A tyrosine sits in the middle of this site on the PadR N-terminal domain-containing transcription regulator from Thermoprotei, where a largely hydrophobic helix face meets a lysine-rich strand. The binder was an 86-residue miniprotein, and a script chose its mutations. All structures and binding outcomes here were computed, not measured.

Target sequence: MRRRKFRETLVVIILSVMAQGETHGYDIIRTIERITLGNVKLSPGTLYPLLFIMRREGLIKVVKIDEAGRKKKVYCLTPKGREYLIKHIPSTIKYLKSLVNFLEDTFNILTAEQS

Starting binder: EEFDFVSPEGQKLLEEDPEEFLKKFGEAGDDEFAGYMEELIEGLNDPEKAEEKAKIIIEMAELIADFDPKFAKLLMKAVKKMMEKQ

A model of the two together, with the target as the first chain:
């Protein structure tokens, strides 16, 4: 898997989390961990540079700063961010399904050998 | 307030105080990212940890490079200047 495709998929997933509601960066990390069944914990060093880029590209914006406890920015999608997701989610789904199908085929081959 | 890292002001800060340049990058995120960056910067000042922490910040720059190559280069320059203080 090339680094560029992994990054593109991650960007689509991060934006999708925001499409479901306004969120802090911490909530994005927790949600990705949950939807990957505990297998992916993004570091702040991966997430926050991507959030910085998404803001610069106009895909997301800060709508408020939540000051309860630690100071946290609340992000939401812009109209441009929604257009980006509509354009890119279908191809991302297709890409991920192709990988799932290949693994299922491999598993079926291997378990047939054990019988 | 968004600090403009690629402006003349941002480049001057990088030249005069690369540590503060990196701290401001951390502050552009949440308090979590600010704390994360402060720990990386502290590690850059420790000869035993400096190479490991520099690699992490360079990886951040690589994530940025496709979208804002000038800022990515400034981050890499800041790390280089911090390493030259060793």
């Amino acid at each position: 898997m090339r680094r560029r495709k992994f990054r593109e998929t991650l960007v689509v997933i991060i934006l999708s989390v925001m499409a479901q509601g306004e969120t802090h960066g911490y909530d994005i990390i927790r949600t990705i961990e949950r939807i990957t069944l505990g297998n992916v914990k993004l570091s702040p060093g991966t997430l926050y540079p991507l959030l910085f880029i998404m803001r610069r590209e106009g895909l997301i914006k800060v709508v408020k700063i939540d000051e309860a406890g630690r100071k946290k920015k609340v992000y939401c999608l812009t109209p441009k961010g929604r257009e980006y997701l509509i354009k890119h989610i279908p191809s991302t789904i297709k890409y991920l399904k192709s990988l799932v199908n290949f693994l299922e085929d491999t598993f079926n081959i291997l378990t047939a050998e054990q019988s | 307030e968004e600090f403009d890292f690629v402006s003349p002001e941002g480049q001057k800060l990088l030249e005069e105080d690369p540590e503060e340049f990196l701290k401001k990058f951390g502050e552009a995120g949440d308090d979590e990212f600010a704390g994360y960056m402060e720990e990386l910067i502290e590690g850059l000042n420790d000869p035993e940890k400096a190479e490991e922490k520099a690699k992490i910040i360079i990886e951040m720059a690589e994530l940025i490079a496709d979208f804002d190559p000038k800022f990515a280069k400034l981050l890499m320059k800041a790390v280089k200047k911090m390493m030259e203080k060793q």

That tyrosine, the target's Y48, began with a hydrogen bond to binder D30, in a loop lying against target K72 and K73. The binder's F25, F33, Y36, M60, I64 and F67 covered the target helix from P44 to I53, while several acidic binder residues paired with target arginines.

## Design 1: A28S

Consider A28S, which left predicted binding about the same. In the binder's second helix, alanine had hydrogen-bonded through its backbone to target K73. Serine kept that bond, added another to target R55 and rested against F52, but the extra contacts brought no clear benefit, and the starting design stayed.

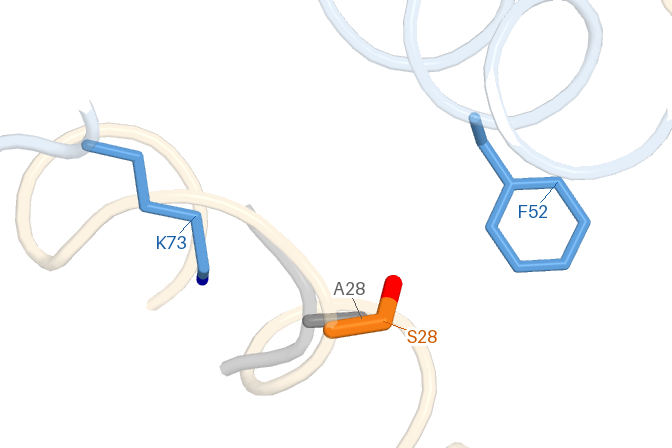
A28S, with the old side chain in gray, the new one in orange and target F52 and K73 in blue. Dashes in these pictures mark polar contacts in a single prediction; the text follows the consensus of the predictions, so the two can differ.

## Design 2: I64Q and D66Y

Introducing I64Q and D66Y gave a decline in predicted binding. In the fourth helix, I64 had covered target P49 and I53; glutamine kept I53 and hydrogen-bonded to the P49 backbone. Tyrosine traded a salt bridge with target R7 for contacts with R4 and E8. Either the lost charge pair or a polar group on a greasy patch could have been responsible.

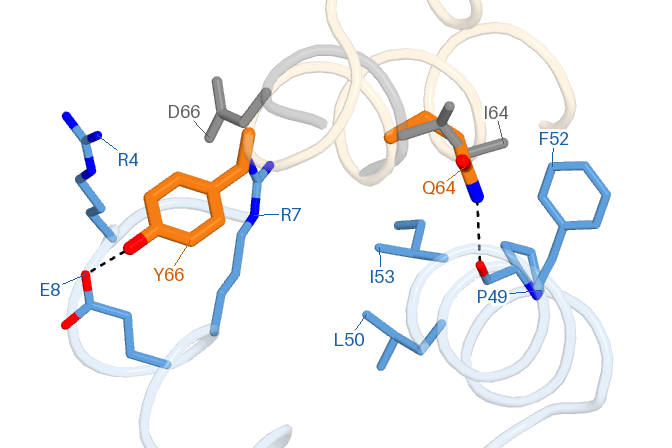
I64Q and D66Y with target R4, R7, E8, P49 and I53.

## Design 3: F33W

Introduced into the best design so far, F33W produced a loss in modelled binding. From the third helix, phenylalanine had touched target P44, Y48 and P49. Tryptophan lost P44, suggesting that the larger ring fitted less well, although binder L63 picked up target L50.

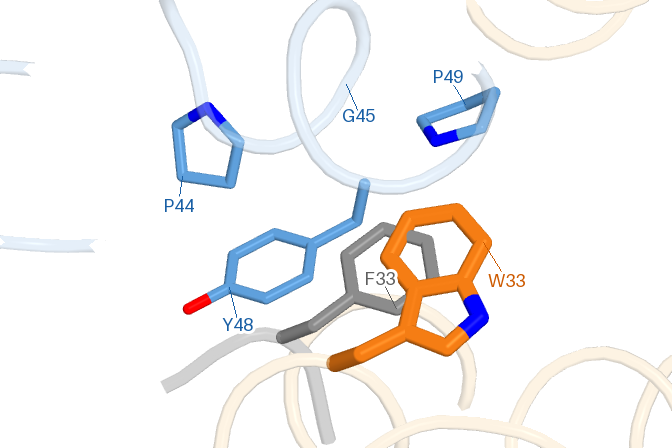
F33W with target P44, Y48 and P49.

## Design 4: D31E and E32R

Consider D31E with E32R, which greatly worsened predicted binding. Early in the third helix, position 31 exchanged hydrogen bonds with the target's K71 backbone for packing against K73, and position 32 moved from target P44 to Y26. The binder shifted, and its D30 lost hold of target Y48.

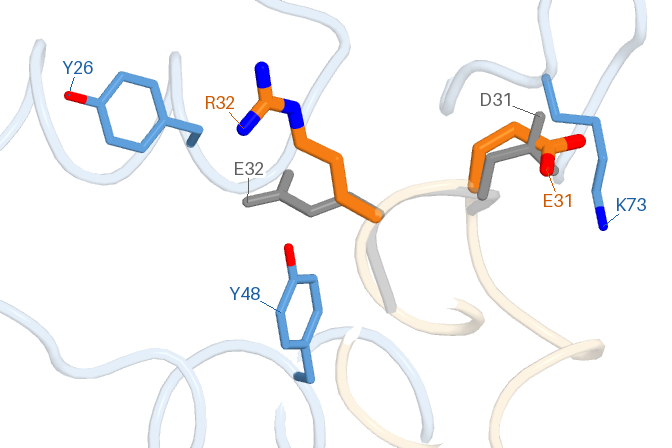
D31E and E32R near target Y26, Y48 and K73, with the old binder laid onto the new pose.

## Design 5: D30F and F33M

Introducing D30F and F33M brought a steep decline in predicted binding. Both original residues had contacted target Y48, and phenylalanine cannot make aspartate's side-chain hydrogen bonds. That may have mattered, but the binder could not be placed reliably, so its new contacts were unknown.

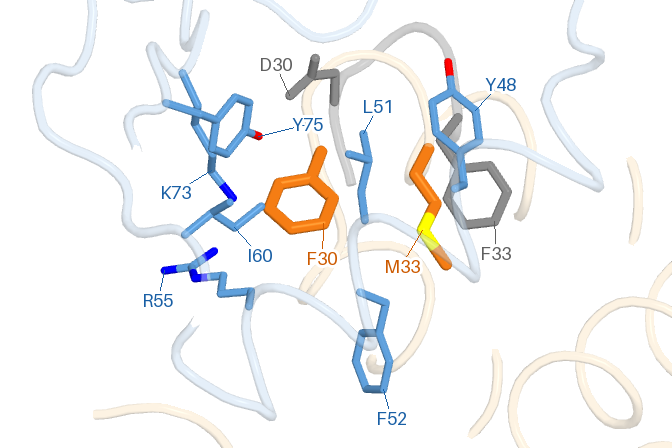
D30F and F33M with target Y48, F52, K73 and Y75.

## Design 6: E32F and I64V

Added to the best design so far, E32F and I64V produced a loss in computed binding. Position 32 left target P44 for the rings of H24 and Y26, while the shorter valine kept target P49 but no longer reached I53. Contacts along the target strand also rearranged, leaving the cause unclear.

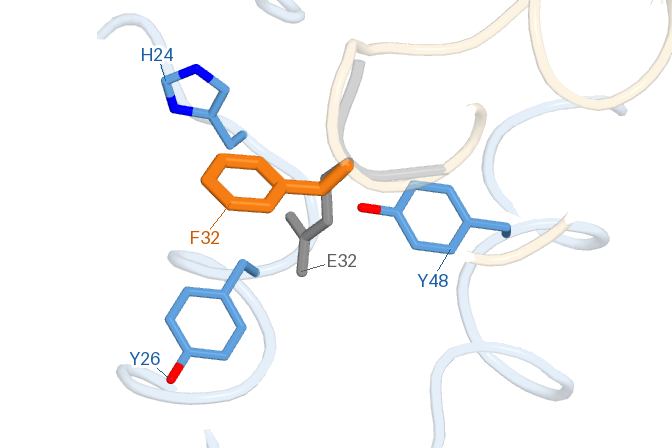
E32F near target H24, Y26 and Y48, with the old binder laid onto the new pose.

## Design 7: A28D

Consider A28D, which made no real difference to predicted binding. Aspartate kept alanine's backbone bond to target K73, gained the same contacts serine had, and added a salt bridge with target R55. Perhaps that charge pair only repaid the cost of shedding water.

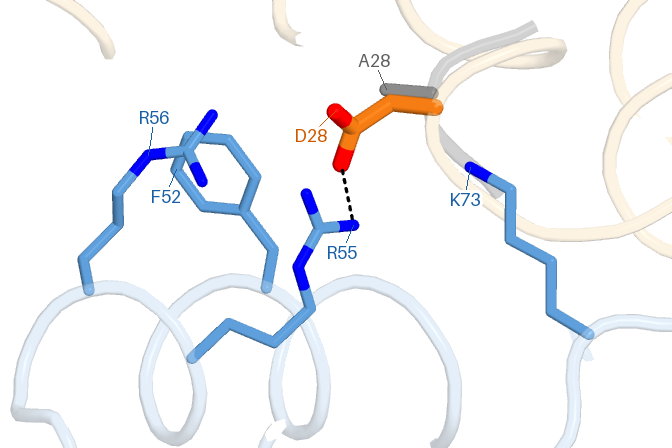
A28D with target F52, R55 and K73.

## Design 8: F33I

Introducing F33I led to a decline in modelled binding. Isoleucine held target Y48 but lost P44 and P49, and Y48 bonded to the binder's backbone at F25 and G29 instead of to D30. With tryptophan also falling short, this spot seemed to suit phenylalanine's size and flat shape.

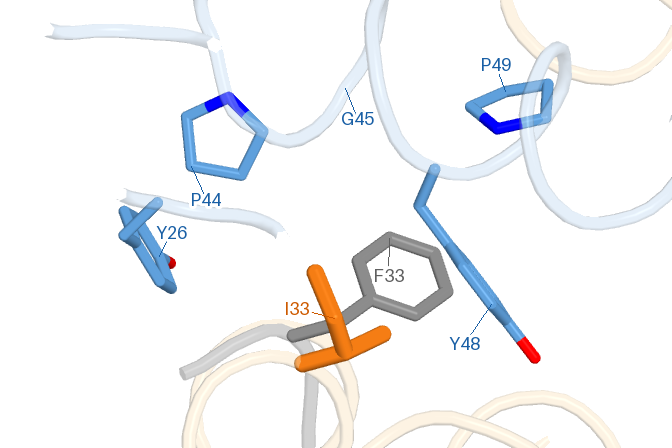
F33I with target P44, Y48 and P49.

## Design 9: F5G and L63Y

Introduced into the best design so far, F5G and L63Y produced a large loss in predicted binding. Glycine removed a binder loop's contact with target F52. In the fourth helix, tyrosine kept leucine's contacts with target R7 and T46 and added L50. A looser loop or a crowded helix could explain the result.

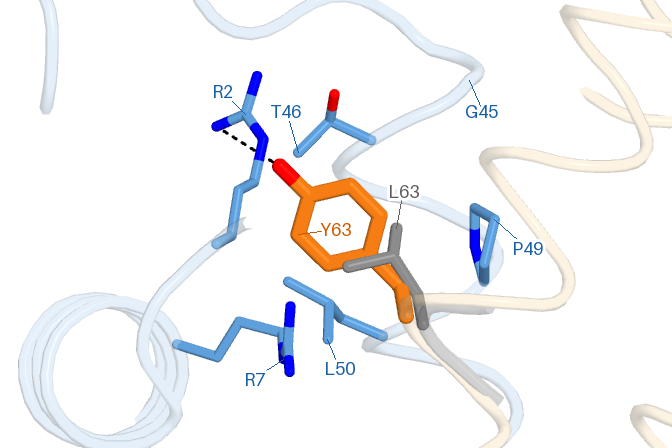
L63Y with target R7, T46 and L50.

## Design 10: E32G

Consider E32G, which improved predicted binding and was carried forward. Glutamate had leaned on target P44, whereas glycine only grazed Y26 and Y48. The binder settled into a new pose: its D30 gained hydrogen bonds with target G25 and Y75, its E27 took over from A28 and G29 in bonding to target K73, and its F5 left target F52. Removing the side chain probably made room for this arrangement.

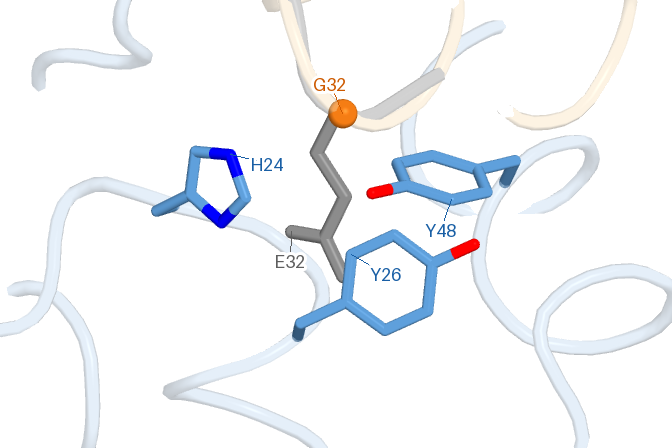
E32G near target H24, Y26 and Y48, with the old binder laid onto the new pose.

## Design 11: E2R and G32W

Introducing E2R and G32W gave a sharp decline in predicted binding. Reversing the charge near the binder's N-terminus removed a salt bridge with target R55. Tryptophan pressed against target H24, Y26 and Y48, while binder F33 and Y36 lost hydrogen bonds to the target helix, as though the added bulk had propped the surfaces apart.

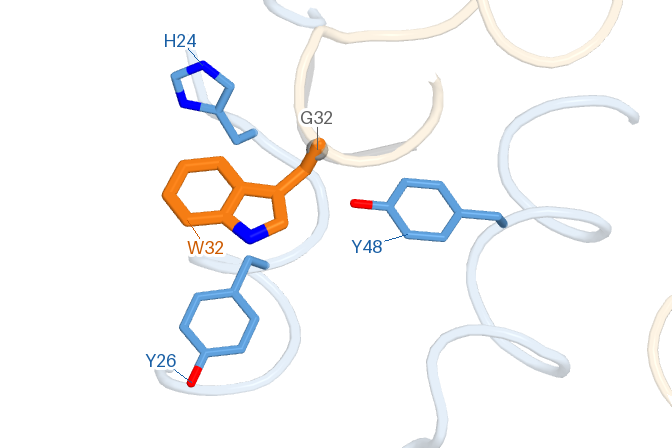
G32W with target H24, Y26 and Y48.

## Design 12: A28S

Introduced into the best design so far, now carrying G32, A28S produced a gain in predicted binding and was kept. Alanine had brushed target R55, V62 and K73, and serine added only a faint touch on F52, too little to explain the gain. The same mutation had been neutral before E32G, so its value depended on context.

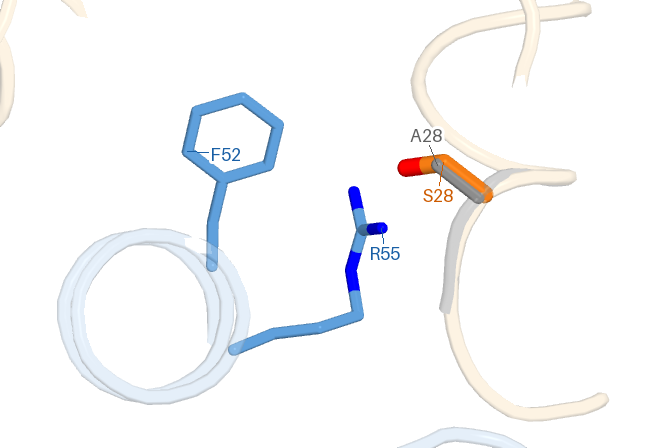
A28S with target F52 and R55.

## Design 13: E27I and D30E

Consider E27I with D30E, which made modelled binding much worse. Position 27, in the second helix, lost its backbone bond to target K73. Glutamate at 30 still lay against target Y48 and Y75 but made none of aspartate's hydrogen bonds, possibly because it was one carbon too long. Binder D31 also let go of target K73.

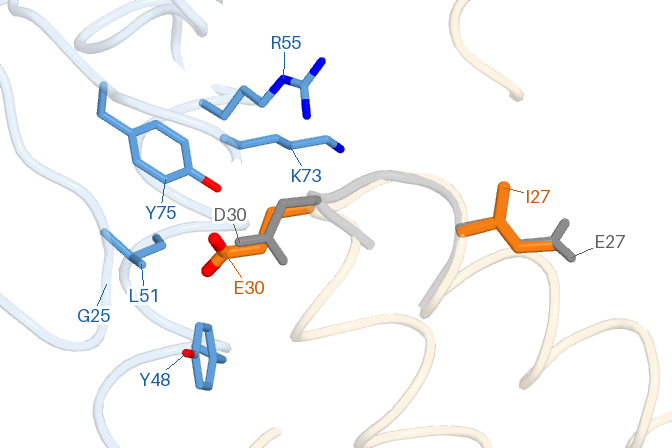
D30E and E27I near target G25, Y48, K73 and Y75, with the old binder laid onto the new pose.

## Design 14: D30N and D31A

Introducing D30N and D31A caused a large drop in predicted binding. The two aspartates had hydrogen-bonded to target G25, Y48, K73 and Y75. The variant had no trustworthy placement, so it is only an inference that this network needed their carboxylates.

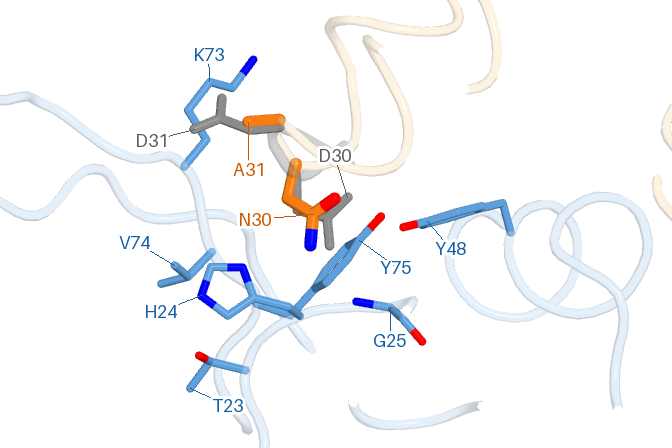
D30N and D31A near target G25, Y48, K73 and Y75, with the variant laid onto the earlier pose.

## Design 15: E27Y

Placed in the best design so far, E27Y produced a large loss in computed binding. Glutamate had bonded to target K73 through its backbone, which tyrosine could in principle also do. The new pose was too uncertain to interpret, and the contacts did not explain the loss.

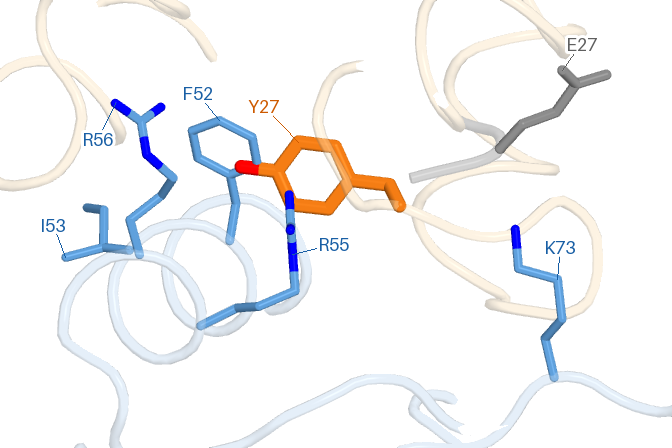
E27Y near target F52, R55 and K73, with the variant laid onto the earlier pose.

## Design 16: G29K and D68E

Consider G29K with D68E, which severely weakened predicted binding. Both sat in binder loops, G29 skimming target V62, K73 and Y75, and D68 pairing with target R56. No dependable pose emerged, though a lysine might well be unwelcome beside a positively charged strand.

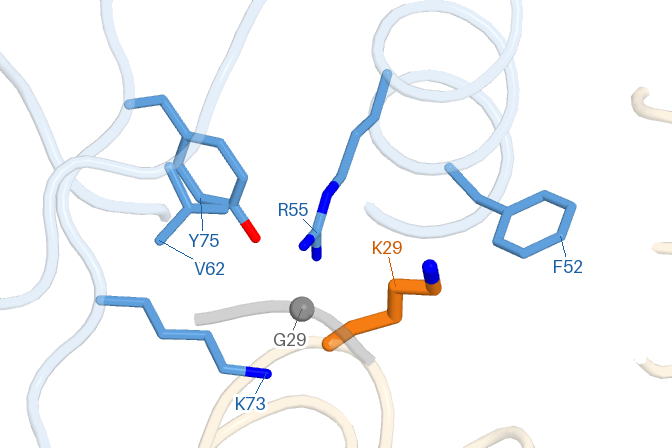
G29K with target V62, K73 and Y75.

## Design 17: S28L and Y36H

Introducing S28L and Y36H brought a steep fall in modelled binding. Leucine engaged target F52 and K73 more than serine had, but histidine, in the third helix, lost tyrosine's packing against target P44 and G45 and its bond to the G45 backbone. The binder shifted, breaking the bonds from its D30 to target G25 and Y75.

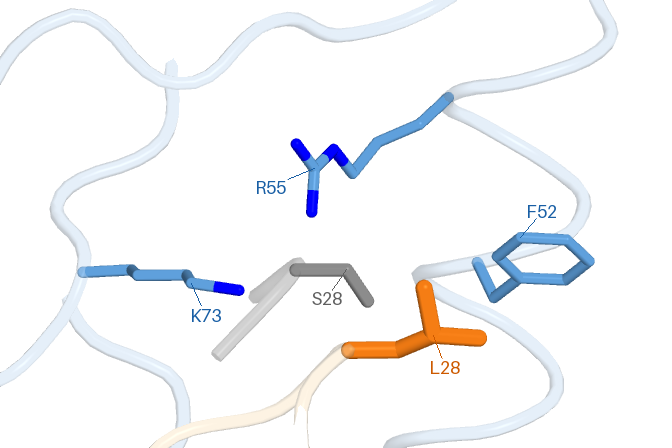
S28L with target F52, R55 and K73.

## Design 18: D68S

Introduced into the best design so far, D68S produced a large loss in predicted binding. The salt bridge with target R56 gave way to glancing contacts with I53 and R56. The pose moved, and binder D30 lost its bonds to target G25 and Y75, suggesting that this charge pair helped align the whole interface.

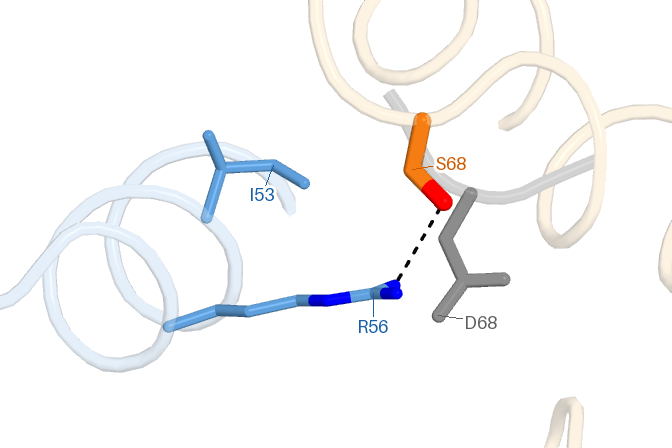
D68S with target I53 and R56.

## Design 19: V6L and F71L

Consider V6L with F71L, which improved predicted binding, so both were kept. Loop position 6 had no lasting target contact before or after. In the fifth helix, L71 lay against target F52, as phenylalanine had. The contacts did not explain the gain or reveal which mutation supplied it.

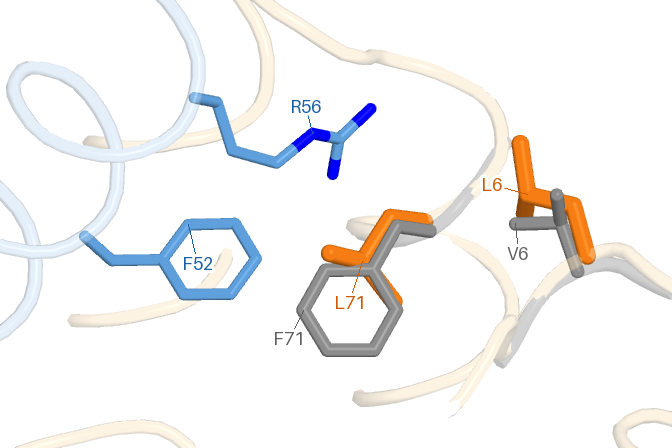
F71L and V6L with target F52 and R56.

## What this target wants

The best design overall carried V6L, A28S, E32G and F71L. It was predicted to bind far better than the start, with a confidently modelled interface.

Final binder: EEFDFLSPEGQKLLEEDPEEFLKKFGESGDDGFAGYMEELIEGLNDPEKAEEKAKIIIEMAELIADFDPKLAKLLMKAVKKMMEKQ

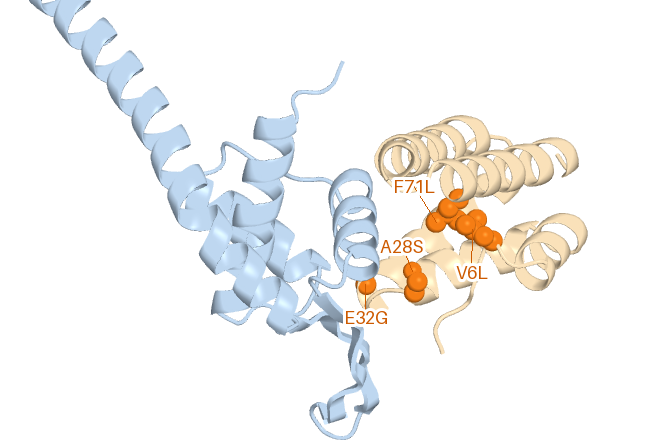
The final complex, with the target in pale blue, the binder in pale orange and side chains that differ from the start as orange spheres.

The predictions favored a compact polar anchor, with binder D30 hydrogen-bonding to target G25, Y48 and Y75, and binder E27 and D31 holding target K73. Around that anchor they favored small residues: glycine at 32, serine at 28 once that glycine was present, and possibly glycine at 29.

Along the target helix, they favored phenylalanine at binder position 33, against target Y48, over tryptophan or isoleucine, at least in the starting pose. Binder Y36 covered target P44 and G45, and the hydrophobic binder residues F25, M60, L63, I64, F67 and L71 covered the patch around target P49, F52 and I53. Acidic binder residues met the target's arginines, D68 pairing with R56 and E2 with R55.

The predictions argued against bulk at binder position 32, tyrosine at 27 and loss of the charge at 68. They also favored leaving D30 and D31 alone: although those were only ever changed in double mutations, every design that altered either was predicted to bind far worse.